Reading the interface between a nanobody and ferrous iron transport protein A

An aspartate sat on a strand of ferrous iron transport protein A from Anaerospora, close to a patch of hydrophobic side chains, and that surface was the site for this nanobody. Every structure and binding outcome below was computed, with none measured experimentally.

Target: MDDVMPLTLLKRGDKAIVASLEPLTAAHFSKLSAFGILPDVLVCVVQSSPAVILQIDYTKVALDRRIAQGIMVVKLRK

Starting nanobody: QVQLVESGGGLVQAEGSLRLSCLVSGDVSSSNVLGWYRQAPGKQREFVARIYNSGSTNYADSVRGRFTISKDNSKKTLYLQMGSLQPEDTAVYYCRLRSEDLYWGQGTQVTVSS

Modelled complex:
């Protein structure tokens, strides 16, 4: 399995490290970074559909799946 | 738990080369991101390079083309091959392992003289 993948491939309960936001437009990158979605940040998937909901520290962030496809992550395993 | 021990730092002349090593020991999750960071006197610690389990790498613009990150899983060792070194590369270099938890080494000093 490739360890860097789109965020949208994760399921509820999965944890991941943000790897890259380069596929996103500058406007989307700016908005996501303001919510704390940056490389090396730990995220937990609260919901994968119809919208993606991430837990980042004490905050939940809702994302359109099209935007979430541009967030590349490393899925954590136990 | 997890321990990171850097080695290979030292004094080197400008345009020289140096290879840093980071030995990773302990109960390490198979899902992790290894990297190198550095901190020059009076500055914030900054990203240098990272490597993913797939072998994919990412570099800070200031070192791209001059530094190469690699790892040897059988030796549990992360490497940083530094070439074309300049005085501005002078810093303490830290090994970092990001999993669900975050681990740092104690650092190794690299000094580049003109």
């Amino acid at each position: 399995m490739d360890d860097v993948m789109p965020l949208t491939l994760l399921k509820r309960g999965d944890k991941a490290i943000v790897a890259s936001l380069e596929p996103l437009t500058a406007a989307h990158f700016s908005k996501l970074s303001a919510f704390g979605i940056l490389p090396d940040v730990l995220v937990c998937v609260v919901q994968s559909s119809p919208a993606v909901i991430l837990q980042i520290d004490y905050t939940k962030v809702a994302l359109d799946r099209r935007i979430a496809q541009g967030i590349m992550v490393v899925k954590l395993r136990k | 738990q997890v321990q990171l021990v850097e080695s290979g730092g030292g004094l080197v002349q400008a345009e020289g080369s140096l290879r840093l090593s980071c030995l990773v020991s302990g109960d390490v999750s198979s899902s992790n991101v290894l990297g190198w960071y550095r901190q020059a006197p009076g500055k914030q610690r900054e990203f240098v390079a990272r490597i993913y389990n797939s072998g994919s790498t990412n570099y800070a613009d200031s070192v791209r083309g001059r530094f190469t990150i690699s790892k040897d899983n059988s030796k549990k060792t992360l490497y940083l091959q530094m070439g074309s070194l300049q005085p501005e590369d002078t810093a303490v270099y830290y090994c970092r392992l990001r999993s669900e938890d975050l681990y740092w080494g104690q650092g190794t000093q690299v000094t580049v003289s003109s």

Numbering runs sequentially along each chain, without an antibody numbering scheme. The aspartate was the target's D40, initially met by the binder's Y37, R50, R96 and R98. Each mutant was made from, and compared with, the best design so far, which I call the working design.

What R to K at position 96 in CDR3 produced was tighter predicted binding. Arginine had both rested against the target's D40 and formed a salt bridge with it, while lysine kept only the bridge. Positive charge still suited the spot, but the contacts did not explain the gain. This became the working design.

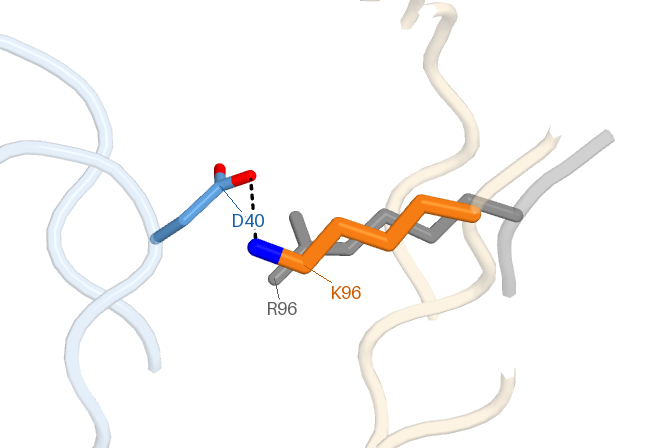
R to K at position 96 beside target D40, with the old side chain gray, the new one orange and target residues blue. In every panel, a dashed line is a polar contact in that particular model; the text follows the consensus of the predictions, so the two can differ.

Introducing S to E at position 31 in CDR1 lowered the predicted affinity. Serine had hydrogen-bonded to the target's backbone at K75 and R77 and leaned on L76. Glutamate lay against L76 and R77 but made neither bond, suggesting that a small hydroxyl mattered more than a charge complementary to those basic residues.

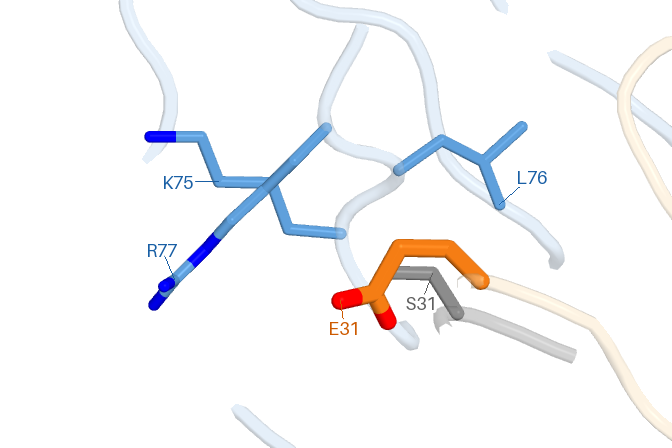
S to E at position 31, with target K75, L76 and R77.

The model estimated that S to L at position 31 diminished binding. Leucine, which has no hydroxyl, held no lasting target contact. The binder gained hydrophobic contacts elsewhere, but its R50 lost a salt bridge to the target's D40, as though the whole nanobody had shifted.

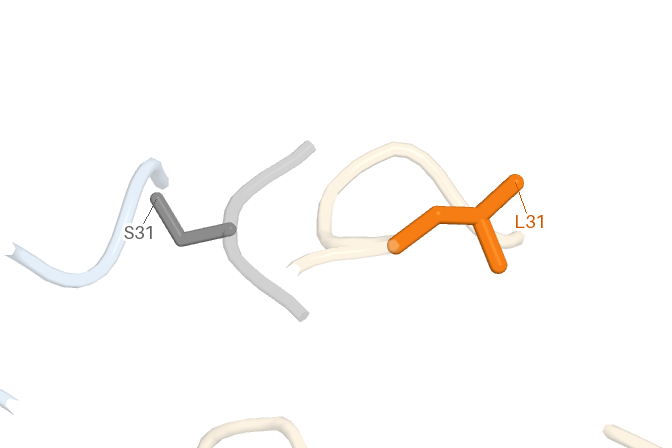
S to L at position 31, with the old binder laid onto the new pose and no target residue close enough to draw.

The short version for S to R at position 54 in CDR2, with R to K at position 98: likely much worse binding. No reliable complex emerged. The serine had hydrogen-bonded to the target's D3, while the arginine had covered I17 and bonded to the D40 backbone. Either change could have been responsible.

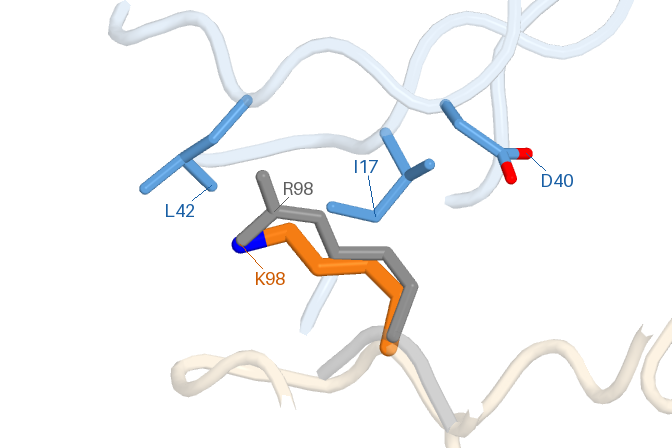
R to K at position 98, laid onto the earlier pose, with target I17, D40 and L42.

Carrying S to N at position 30 and E to D at position 100, the binder was predicted to bind more weakly than the working design. Position 30 only grazed the target's R77 either way. Glutamate at 100 had formed a salt bridge with the target's K15, which the shorter aspartate merely brushed. That loss was a plausible cause, though the changes were not separated.

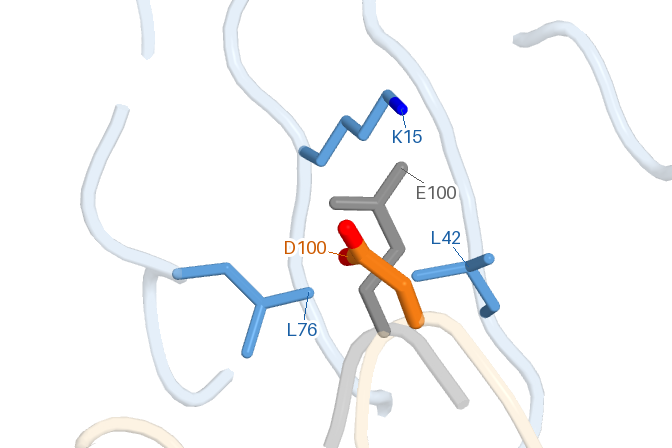
E to D at position 100, with target K15, L42 and L76.

What E to R at position 100 produced was far weaker predicted binding. The model could not place the binder with confidence. Arginine put a positive charge where glutamate had paired with the target's K15, presumably turning attraction into repulsion.

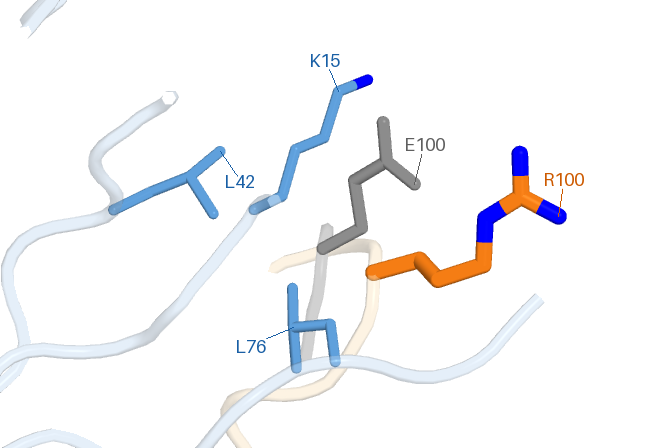
E to R at position 100, laid onto the earlier pose, with target K15, L42 and L76.

Introducing N to A at position 58 in CDR2 left the predicted affinity about the same. Asparagine had only skimmed the target's E22, so alanine probably had little to lose. The working design kept asparagine.

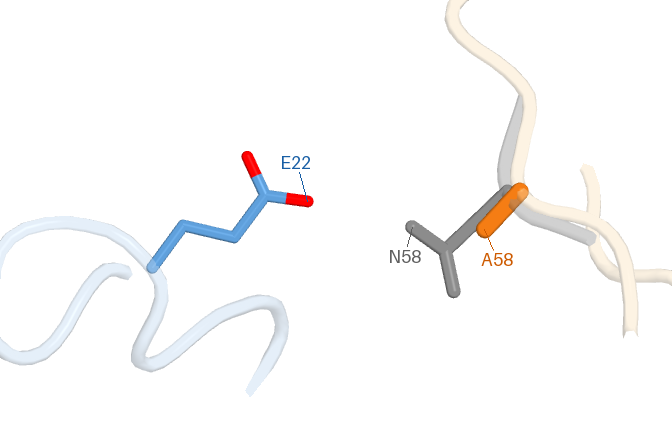
N to A at position 58, with target E22.

The model estimated that S to L at position 31, with K to R at position 96, greatly diminished binding. No trustworthy pose remained. The pair removed the serine that bonded to the target's backbone and restored the less favored partner for its D40. Each change had been unfavorable alone, and their costs apparently compounded.

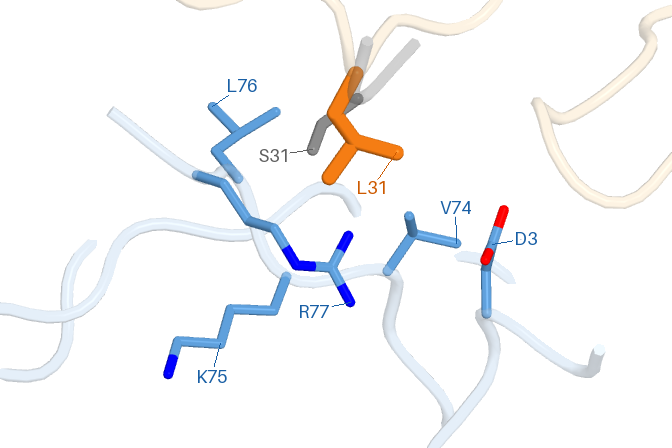
S to L at position 31, with target D3, V74, K75, L76 and R77.

The short version for R to V at position 98 in CDR3: likely much worse binding. The pose became uncertain. Arginine can lay its long stem over the target's I17 while offering hydrogen bonds, here to the D40 backbone. Valine is short and nonpolar, and probably could not do both jobs.

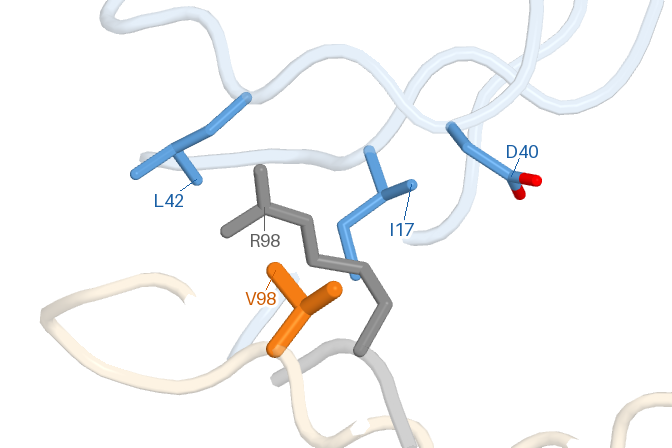
R to V at position 98, with target I17, D40 and L42.

Carrying Y to R at position 52 in CDR2, the binder was predicted to bind far more weakly than the working design. There was no convincing complex to inspect. Tyrosine had sat on the target's V4, A19 and V74, a hydrophobic patch that likely had little use for a charged side chain.

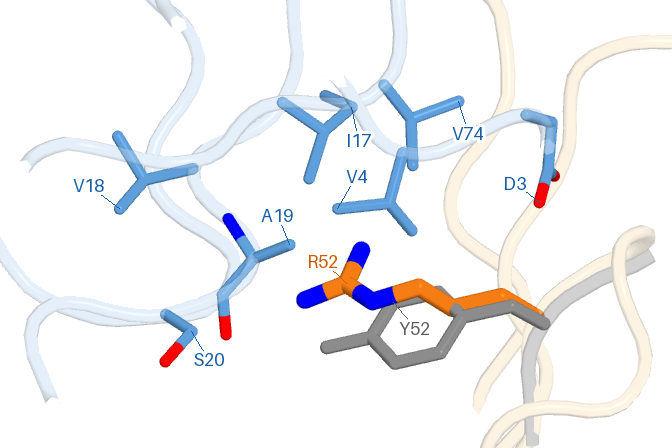
Y to R at position 52, laid onto the earlier pose, with nearby target residues including V4, A19 and V74.

What Y to F at position 52 produced was tighter predicted binding. Phenylalanine gave up tyrosine's hydrogen bond to the target's A19 backbone but stayed against A19 and V74, and the binder's V33 settled onto the target's I17. The ring seemed to be the useful part, with the hydroxyl dispensable. This became the working design.

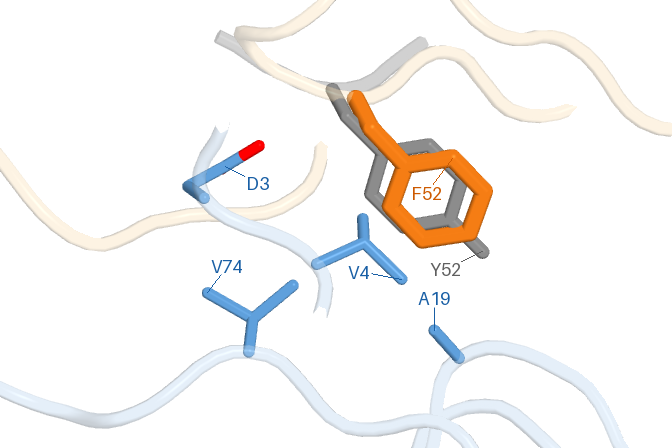
Y to F at position 52, with target D3, V4, A19 and V74.

Introducing V to I at position 33 in CDR1 roughly preserved the predicted affinity. Isoleucine kept valine's contact with the target's I17 and also reached V74. The extra carbon fitted without evident benefit, so valine stayed.

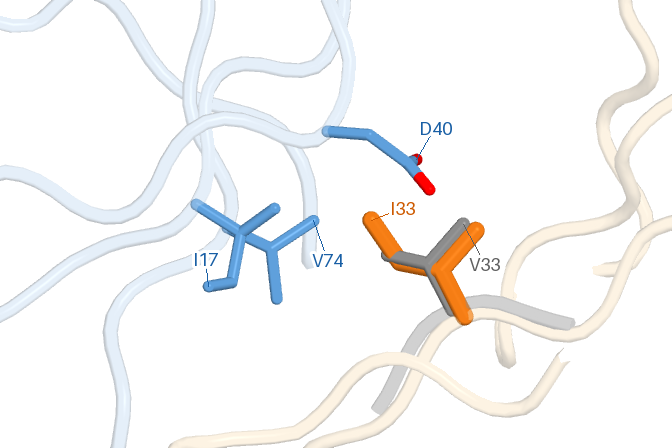
V to I at position 33, with target I17, D40 and V74.

The model estimated that N to S at position 53 in CDR2 diminished binding. Asparagine had lightly touched the target's D3, whereas serine hydrogen-bonded to D2. However, the binder's S31 lost its bond to the target's R77 backbone, and R50 lost its salt bridge to the target's D40. The local gain apparently cost more elsewhere.

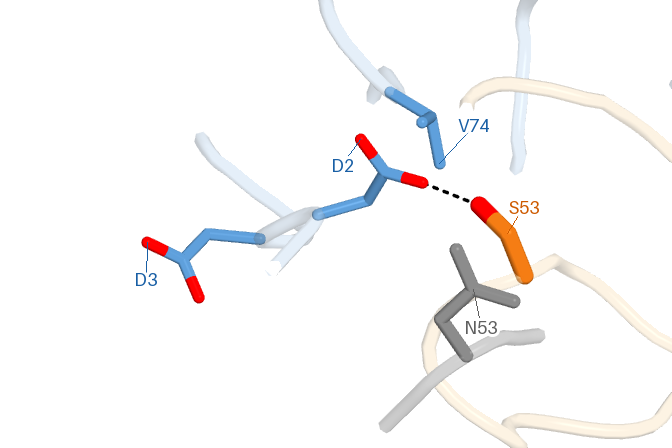
N to S at position 53, with target D2, D3 and V74.

The short version for T to A at position 57 in CDR2, with L to I at position 102 in CDR3: likely better binding. Neither position held a steady target contact before or after. Yet the binder's V33 now reached the target's V74, and R98 reached the target's L42. The effect was presumably indirect and could not be assigned to either change. Both entered the working design.

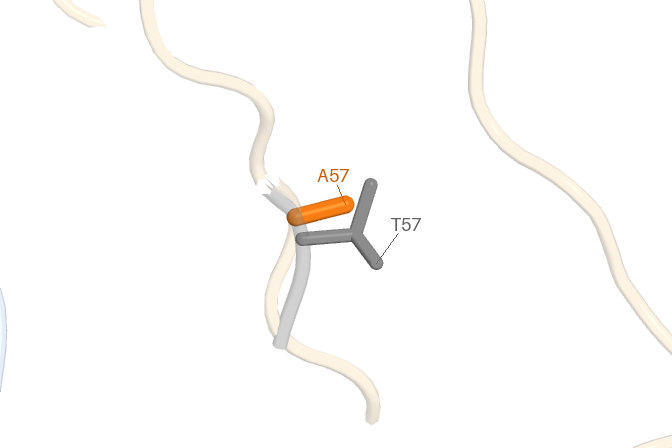
T to A at position 57, with no target residue close enough to draw.

Carrying S to Q at position 56 in CDR2, the binder about matched the working design in predicted binding. A glancing contact with the target's D2 gave way to an equally faint one with V4, as might be expected at the rim of an interface. Serine stayed.

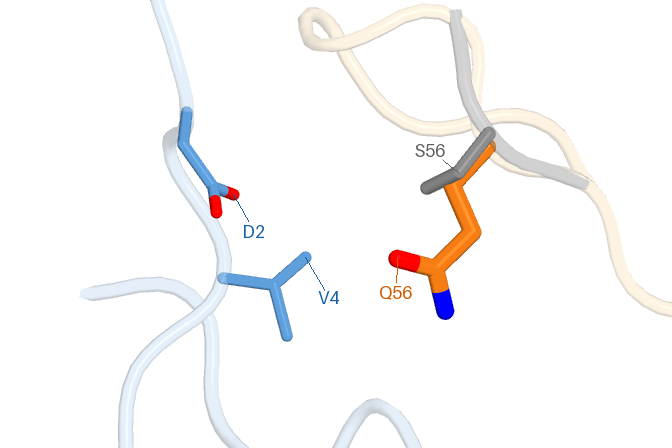
S to Q at position 56, with target D2 and V4.

What R to K at position 50, with S to Y at position 99, produced was far weaker predicted binding. No dependable pose was found. Lysine might have fallen short of the target's D40, which arginine had bridged, or tyrosine might have crowded I17 and L76, which serine had hardly touched. The pair left that unresolved.

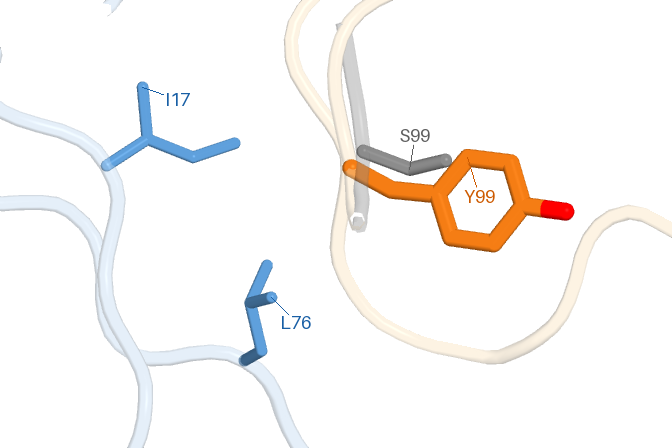
S to Y at position 99, with target I17 and L76.

Introducing V to A at position 33 sharply lowered the predicted affinity. Valine had nestled against the target's I17 and V74, while alanine only grazed I17 and D40. The binder's R98 also left the target's L42. Since isoleucine had been tolerated, this spot seemed to need at least valine's hydrophobic bulk.

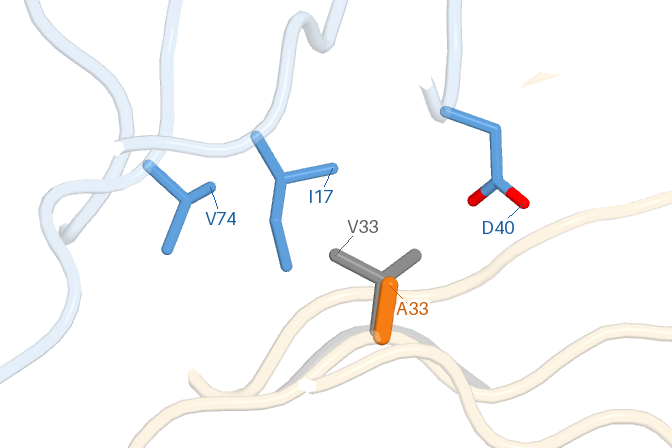
V to A at position 33, with target I17, D40 and V74.

The model estimated that S to H at position 99, with E to D at position 100, greatly diminished binding. Histidine pressed on the target's L76, which serine had barely reached. Aspartate managed the salt bridge to K15 this time, though without glutamate's packing, and the binder's S31 lost its bond to the target's K75 backbone. Extra bulk at 99 could have disturbed that bond, but neither change was tested alone.

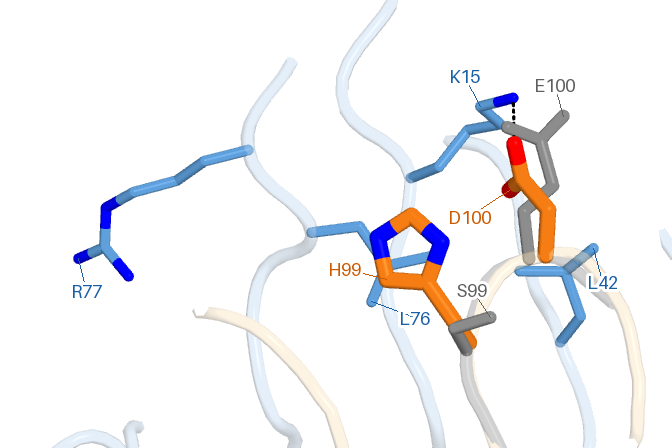
S to H at position 99 and E to D at position 100, with target K15, L42, L76 and R77.

The short version for F to M at position 52, with S to K at position 54: likely worse binding. Phenylalanine had by now covered the target's V4, A19 and V74, and methionine missed A19. Lysine kept a backbone bond to the target's D3 but lost serine's hydrogen bond to D2, despite its complementary charge. The binder's S31 also let go of the target's K75 backbone. Either change could have contributed.

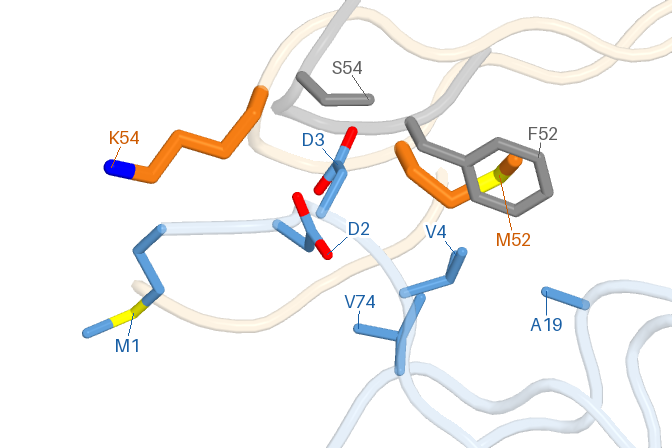
F to M at position 52 and S to K at position 54, with nearby target residues including D2, D3, V4, A19 and V74.

The best design overall carried R to K at position 96, Y to F at position 52, T to A at position 57 and L to I at position 102. Its predicted binding was far better than that of the starting nanobody, with moderate confidence in the modelled interface.

Final nanobody: QVQLVESGGGLVQAEGSLRLSCLVSGDVSSSNVLGWYRQAPGKQREFVARIFNSGSANYADSVRGRFTISKDNSKKTLYLQMGSLQPEDTAVYYCKLRSEDIYWGQGTQVTVSS

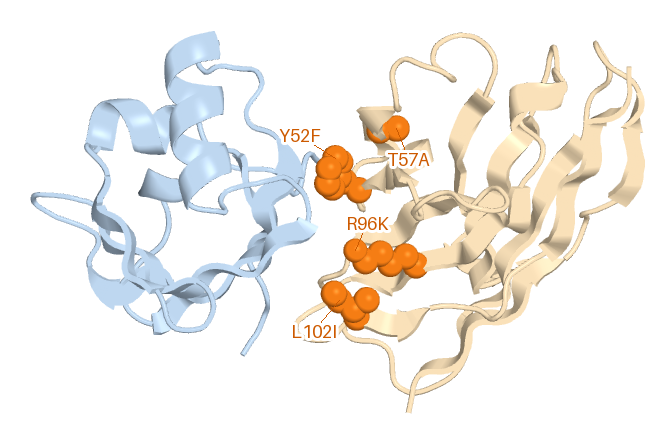
The final complex, with the target pale blue, the binder pale orange and the side chains that differ from the start as orange spheres.

The predictions favored a hydrophobic center surrounded by well-matched polar contacts. The binder's center was phenylalanine at 52 over the target's V4, A19 and V74, with valine or isoleucine at 33 against I17 and V74. The target's D40 was best met by the binder's K96 and R50, with R98 bonding to its backbone and covering I17 and L42. The target's K15 favored glutamate at 100. Serine at 31 suited the target's backbone at K75 and R77, while the binder's N53 and S54 held the acidic D2 and D3. Positions 56 and 58 tolerated the changes tried.

The changes to avoid, by the same predictions, were arginine at 52 or 100, alanine at 33, valine at 98, serine at 53, and glutamate or leucine at 31. Long basic residues at 54 and bulky rings at 99 also looked risky, although they were only tried alongside other changes.